# Mutating a nanobody against a GNAT family N-acetyltransferase

The target was a GNAT family N-acetyltransferase from Actinomycetes.

Target sequence: MTNGDQNNDGHGSTVVDAPDHNRYEIHVDGQRAGFAAYIDADNQRIFHHTVVDDQYSGRGLAGELVTAALSRTRDAGKRIVPVCSYVAKFVEKHHEFDDVVDPVTPAALEIAGAENK

Starting nanobody, numbered sequentially rather than by an antibody scheme: EVQLVESGGGVVQPGGSLRLSCAASGFTLSSYLMYWYRQAAGIERELIAAISRGGNILYVDSVKGRFTISRDNSENTMYLQMNSLRAEDTGLYYCARLLSPLNYGTGGYKLDLSWGQGTLVTVSS

Backbone model:
Amino acid sequence: MTNGDQNNDGHGSTVVDAPDHNRYEIHVDGQRAGFAAYIDADNQRIFHHTVVDDQYSGRGLAGELVTAALSRTRDAGKRIVPVCSYVAKFVEKHHEFDDVVDPVTPAALEIAGAENK
Amino acid sequence: EVQLVESGGGVVQPGGSLRLSCAASGFTLSSYLMYWYRQAAGIERELIAAISRGGNILYVDSVKGRFTISRDNSENTMYLQMNSLRAEDTGLYYCARLLSPLNYGTGGYKLDLSWGQGTLVTVSS
């Protein structure tokens, strides 16, 4: 089934918390279209990998996913460490999270590199 | 046109204090992730402190409680107040700005930093 649902203005997409997999997922019509993976360390959530499947590209899903992921991370009282390039570029443009974004350090990059092996 | 100029280094006895400055030009300092690094003779530069755009601060354990990072946005300058200095704090101190986009190395992510020239701190025992 390709392009069976032509309405994608947010009604067909939902961001789901998947803490057992250490990620936030974005689902379209019941299928996982992408995810934002993290590692928790103390009060920090280190975002190390963001994926949206190519068949869903160009629909704004990565922005929707990351907006929800960062908002829910802040609401849970955790700090954001933006290791993956998408989240890093996102917070450069979207300043509403500045108060909860922590510096990226060599230690966080080592954690992210080990996880992305 | 982007420049970082460190100053305030000098010679001090153990237990003494120094305040380092990092004057930025060509960009707004508070819009970037900013870092202090130091380098002792014969070793690689090491992170000692960082400040985010929102003012969130990190220190490495070896300087916690002794060093304080701050900034003055009206002067476009970052500071490092160093108290209770020890001989092992001797080195060249650099401020750095995270460049955008991030630069990736083999096997993972790597910080791509723009550096100042450094200011020398000598703690003589």

All structures and changes in binding described here were predicted by computation, and none was measured.

## Asn56Trp

Asn56, in the binder's CDR2, hydrogen-bonded to the target's Arg79 and to the backbone of its Asp98, Asp99 and Val101. Replacing it with tryptophan brought a large predicted loss against the starting design, which remained the running best. The mutant could not be placed confidently on the target. Probably the bulky indole could not reproduce the hydrogen bonds of a small amide.

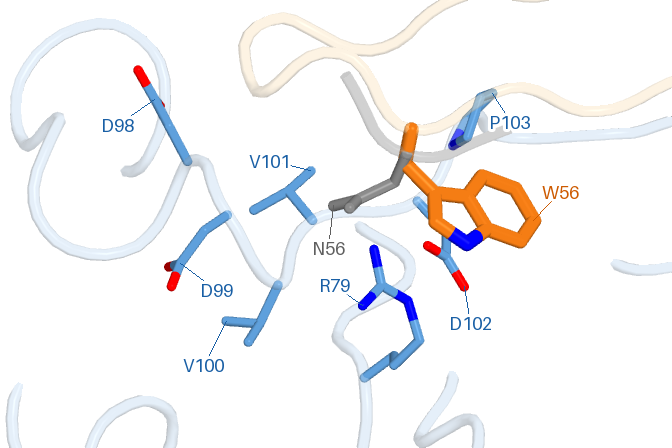
Asn56Trp, with the old side chain in gray, the new one in orange, and target Arg79 and Asp98 to Pro103 in blue. Only one of the repeated predictions is pictured each time, with dashes for its possible hydrogen bonds; the description keeps to bonds found in a majority of the models.

## Tyr104Phe

The binder's Tyr104, in CDR3, had no consistent partner on the target, and phenylalanine removed only its hydroxyl. Predicted binding was essentially unchanged, so the mutation was not kept. The new ring just grazed target Val83, Cys84, Leu109 and Asn116, and the hydroxyl seemed to have contributed little.

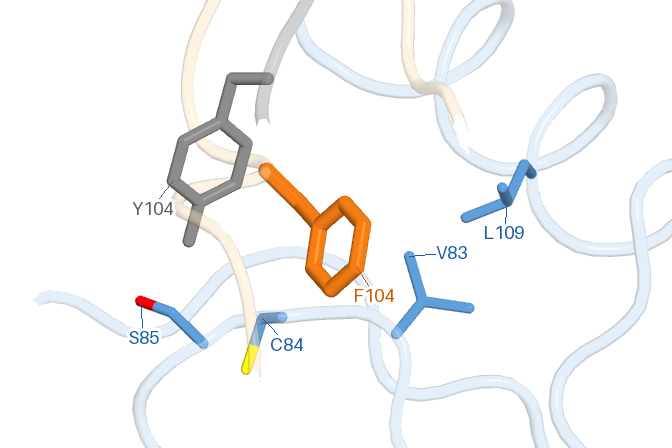
Tyr104Phe near target Val83, Cys84, Ser85 and Leu109, with the old binder laid onto the new pose.

## Asn56Lys

Lysine replaced the binder's Asn56, the amide that bonded to target Arg79 and the nearby backbone. This mutant underperformed the running best by a wide margin in silico, and no reliable bound arrangement emerged. Lysine's side chain is longer and cannot accept hydrogen bonds, so it likely broke the network, and its charge may also have repelled Arg79.

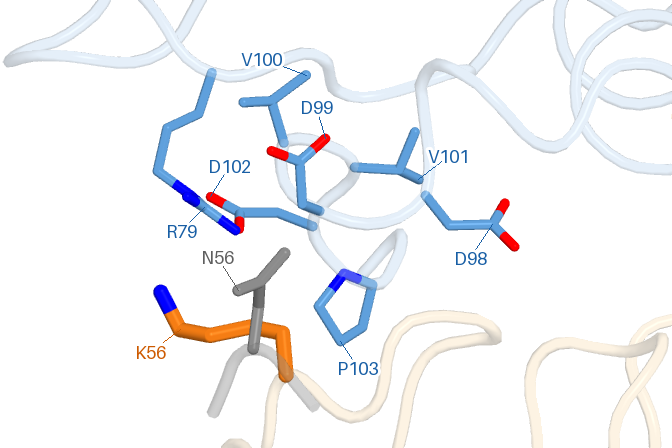
Asn56Lys beside target Arg79 and Asp98 to Pro103.

## Tyr35Lys

In the binder's CDR1, Tyr35 hydrogen-bonded to the backbone of target Val104. Changing it to lysine was predicted to diminish binding severely, and tyrosine stayed. The modelled complex was too uncertain to show new contacts. Plausibly, the rigid ring had held its hydroxyl where a flexible, charged side chain could not substitute.

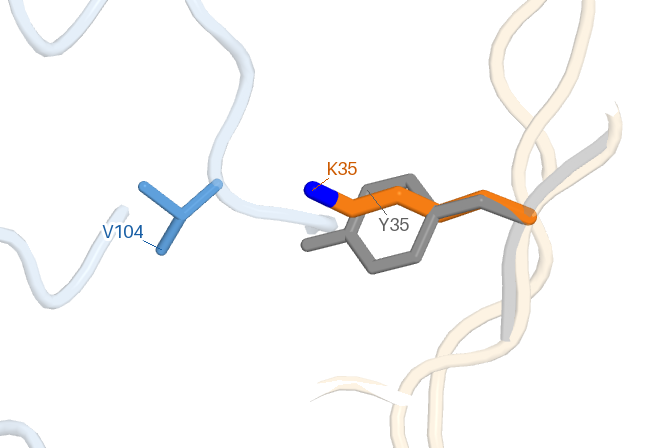
Tyr35Lys near target Val104, with the mutant laid onto the earlier design's pose.

## Leu58Val

Leu58, in the binder's CDR2, rested against target Thr105 and was shortened to valine. The result was a predicted gain, and this mutant became the running best.

Val58 touched both Pro103 and Thr105 of the target, suggesting that a compact, branched side chain fitted this stretch better. Elsewhere, binder Pro101 met target Ala88 and binder Tyr104 met target Leu109, while binder Asn56 lost its bond to the backbone of target Asp98. The benefit may therefore have extended beyond the mutated position.

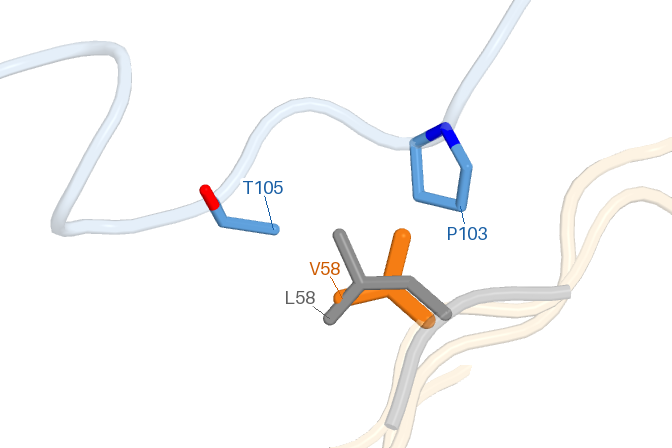
Leu58Val with target Pro103 and Thr105.

## Leu33Gln

The binder's Leu33, in CDR1, lay against target Pro103. With glutamine there, the mutant outperformed the running best in silico and took its place, carrying both Leu58Val and Leu33Gln forward.

Gln33 kept the Pro103 contact and added a hydrogen bond to the backbone of target Val104. The likely advantage was that its methylene groups could still pack while its amide reached a polar group that leucine could not bond. In CDR3, Tyr109 gained contacts with target Val83, Ala112 and Gly113, and Tyr104 left target Val83 and Leu109.

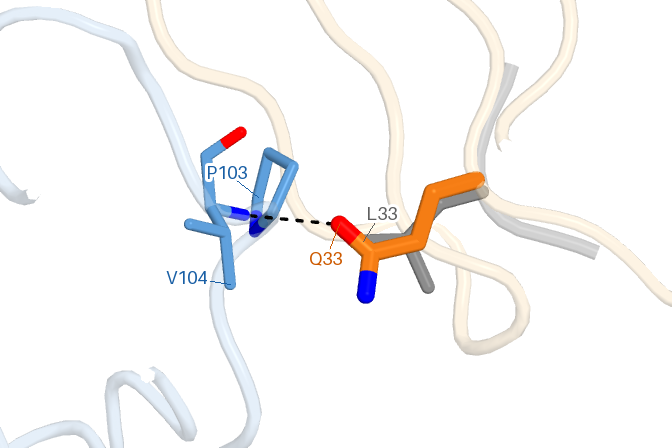
Leu33Gln with target Pro103 and Val104.

## Tyr109Ser

Tyr109, in the binder's CDR3, packed against target Val83, Leu109, Ala112 and Gly113, and hydrogen-bonded to target Asn116 and the His48 backbone. Cutting it down to serine had a roughly neutral predicted effect, and the running best stood.

Ser109 only brushed target Leu109. New contacts of binder Pro101 with target Glu92 and binder Tyr104 with target Val83 may have compensated, or the tyrosine may have mattered less than its contacts implied.

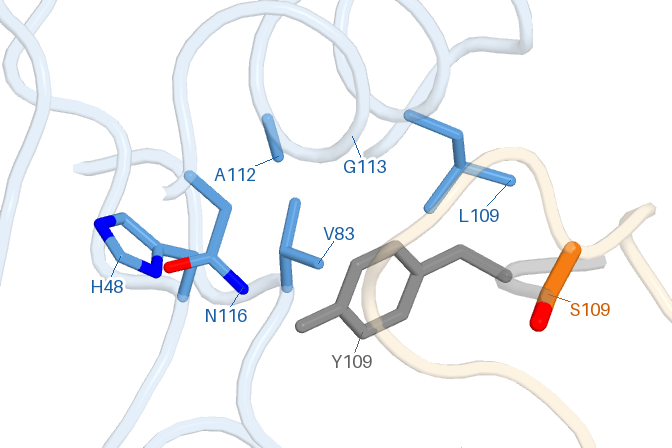
Tyr109Ser among target His48, Val83, Leu109, Ala112, Gly113 and Asn116.

## Asn56His

In the running best, binder Asn56 bonded to the backbone of target Asp99 and Val101 and also leaned on Val101. Histidine in its place had a strongly negative predicted effect. His56 packed against target Arg79 and Asp99, bonding to Arg79 and the Asp99 backbone, but no longer engaged Val101. Polarity alone was apparently insufficient without the amide's geometry.

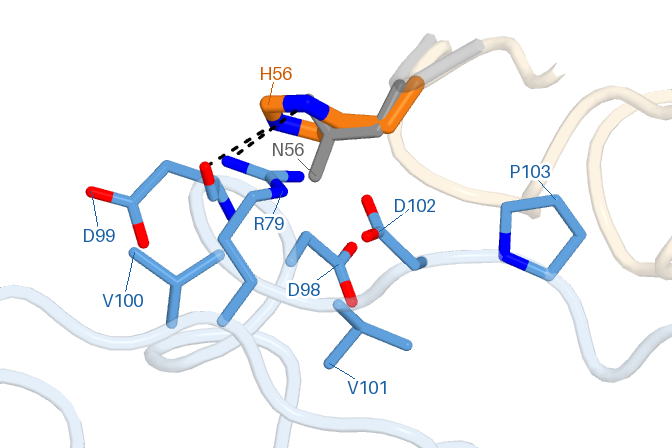
Asn56His beside target Arg79 and Asp98 to Pro103.

## Tyr109Asn

Asparagine replaced the binder's Tyr109, whose side chain spanned the target surface around Val83, Leu109 and Asn116. The mutant performed about as well as the running best in silico and was not adopted.

Asn109 lay against target Leu109 and Glu110. Meanwhile, binder Leu102 reached target Lys89, and binder Tyr104 reached target Val83 and Val104. As with serine, other CDR3 residues seemed able to make up for the missing ring.

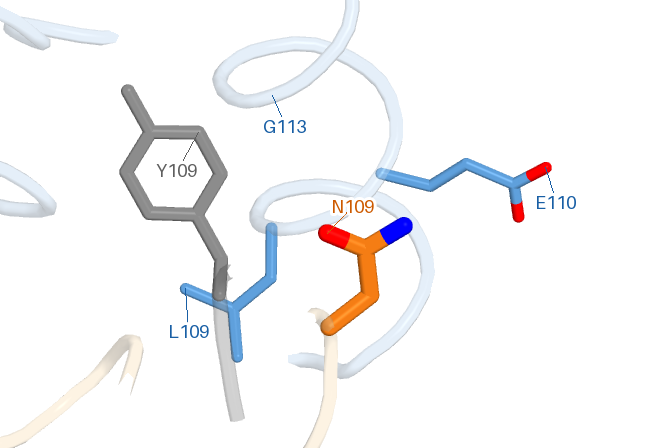
Tyr109Asn near target Leu109, Glu110 and Gly113, with the old binder laid onto the new pose.

## Asn56Leu

Leucine, similar in size but nonpolar, replaced binder Asn56 beside its backbone partners, target Asp99 and Val101. A predicted loss followed, and asparagine was retained.

Leu56 touched target Arg79, Asp99, Val100 and Asp102, and binder Leu111 picked up target Thr105, but position 56 made no hydrogen bonds. The added packing probably could not repay the cost of covering backbone polar groups without bonding to them.

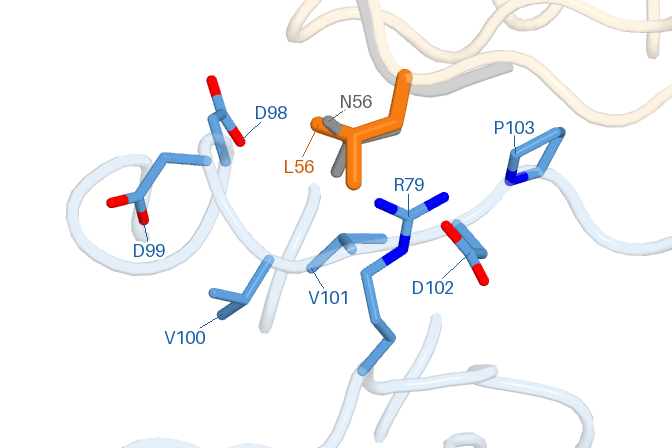
Asn56Leu beside target Arg79 and Asp98 to Pro103.

## Gly54Met

Gly54, in the binder's CDR2, made only glancing contact with target Asp98. Introducing methionine was predicted to diminish binding, so the running best kept glycine.

Met54 settled against Asp98, and binder Leu111 gained target Thr105. However, binder Arg53 lost its salt bridge to Asp98, while binder Ser52 and Asn56 lost their bonds to the backbone of target Val101 and Asp99, respectively. The loop may have needed glycine's small size or conformational freedom to position these neighbors.

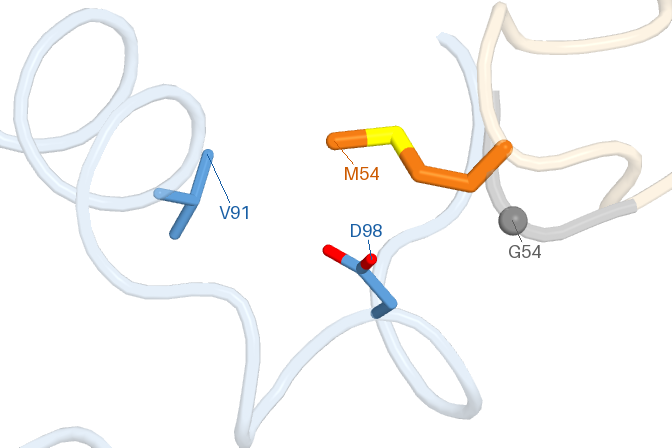
Gly54Met with target Val91 and Asp98.

## Asn56Tyr

Binder Asn56, with its bonds to the backbone of target Asp99 and Val101, was exchanged for tyrosine. In silico, the mutant heavily underperformed the running best.

Tyr56 contacted target Arg79, Asp102 and Pro103 without hydrogen bonding, and binder Val58 came away from target Thr105. Like the other replacements here, tyrosine seemed unable to match the short amide's fit to the target backbone.

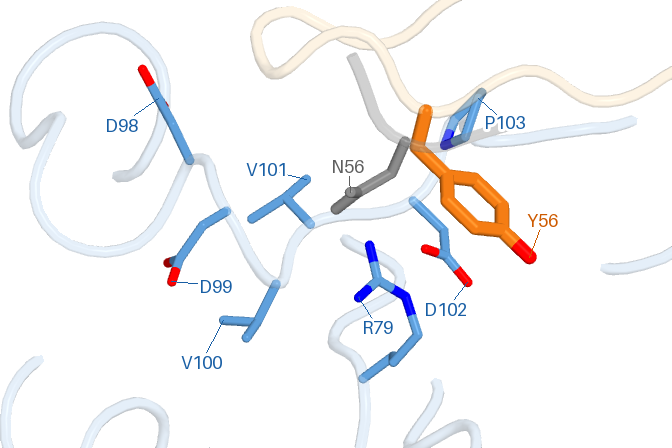
Asn56Tyr beside target Arg79 and Asp98 to Pro103.

## Leu111Asp

The binder's Leu111, in CDR3, nestled against target Val104, Pro106 and Leu109. Mutation to aspartate produced a large predicted loss and was discarded.

Asp111 found no lasting contact, likely because a carboxylate is costly to desolvate against a hydrophobic patch. Binder Tyr109 traded target Val83 and Ala112 for Pro106, and binder Val58 lost target Thr105.

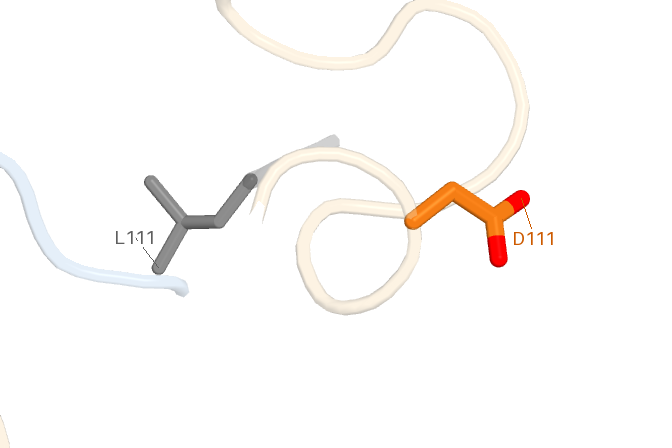
Leu111Asp, with the old binder laid onto the new pose and no target residue close enough to draw.

## Arg53Gly

Arg53, in the binder's CDR2, formed a salt bridge with target Asp98, and glycine removed the whole side chain. Predicted binding hardly moved, and the running best kept arginine.

Gly53 had no steady partner. Binder Asn56 stopped packing against target Val101, binder Tyr109 lost its bond to target Asn116, and binder Leu111 left target Pro106. In return, binder Tyr32 and Pro101 met target Glu92 and Val83, respectively. These changes may have balanced, and salt bridges often contribute little when water competes for both charges.

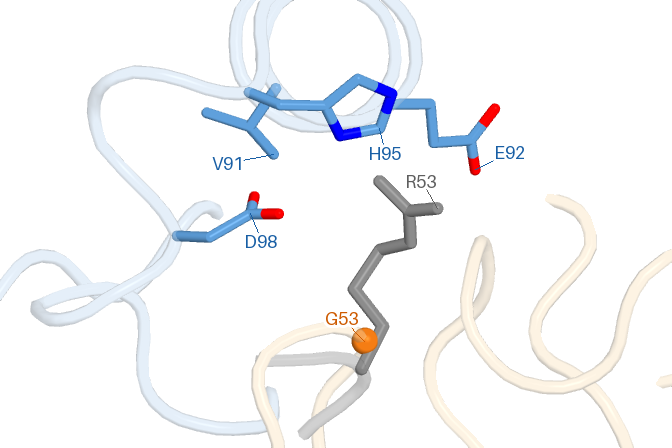
Arg53Gly with target Val91, Glu92, His95 and Asp98.

## Pro101Ile

Pro101, in the binder's CDR3, touched target Ala88 and was replaced by isoleucine. This mutation was predicted to boost binding and joined the running best.

Ile101 packed instead against target Val83 and Val104. Its branched hydrocarbon probably covered these nonpolar residues better, although releasing proline's backbone constraint may also have helped.

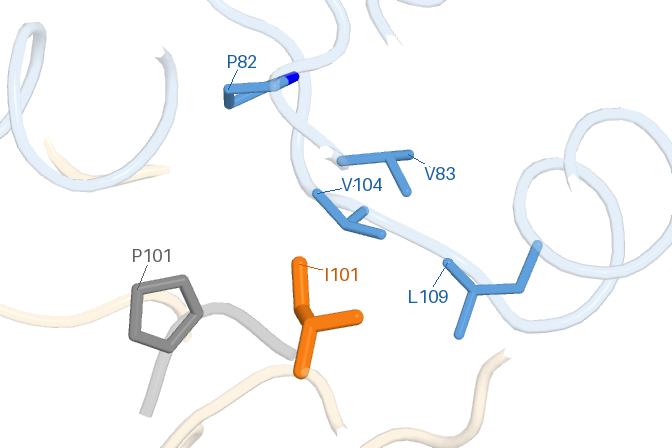
Pro101Ile near target Pro82, Val83, Val104 and Leu109, with the old binder laid onto the new pose.

## Leu33Gln, Leu58Val and Pro101Ile together

The overall best design carried these three mutations. It far outperformed the starting nanobody in silico, and its interface was modelled with confidence.

Final sequence: EVQLVESGGGVVQPGGSLRLSCAASGFTLSSYQMYWYRQAAGIERELIAAISRGGNIVYVDSVKGRFTISRDNSENTMYLQMNSLRAEDTGLYYCARLLSILNYGTGGYKLDLSWGQGTLVTVSS

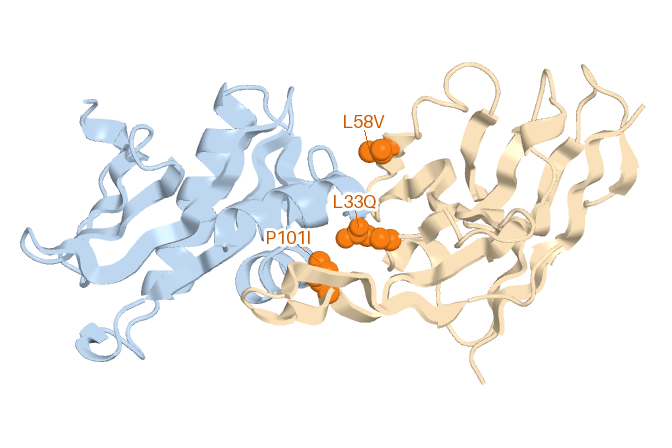
The whole final complex, with the target in pale blue, the binder in pale orange, and side chains that differ from the start as orange spheres.

## What the target wanted from a binder

The predictions favored precise hydrogen bonding to the target backbone between Asp98 and Val104, supplied by the binder's Gln33, Tyr35, Ser52 and Asn56. Position 56 called for asparagine's short amide, since aromatic, charged and aliphatic replacements all brought predicted losses. Glutamine was preferred to leucine at 33, and tyrosine to lysine at 35.

Around those bonds, the predictions favored branched hydrophobic side chains on the binder: Val58 against target Pro103 and Thr105, Ile101 against target Val83 and Val104, and Leu111 against target Val104, Pro106 and Leu109. Binder Arg53 and Tyr109 tolerated the smaller residues tried, despite their conspicuous contacts. The changes to avoid, by these predictions, were replacing the binder's Asn56, adding bulk at Gly54, and introducing charge at Tyr35 or Leu111.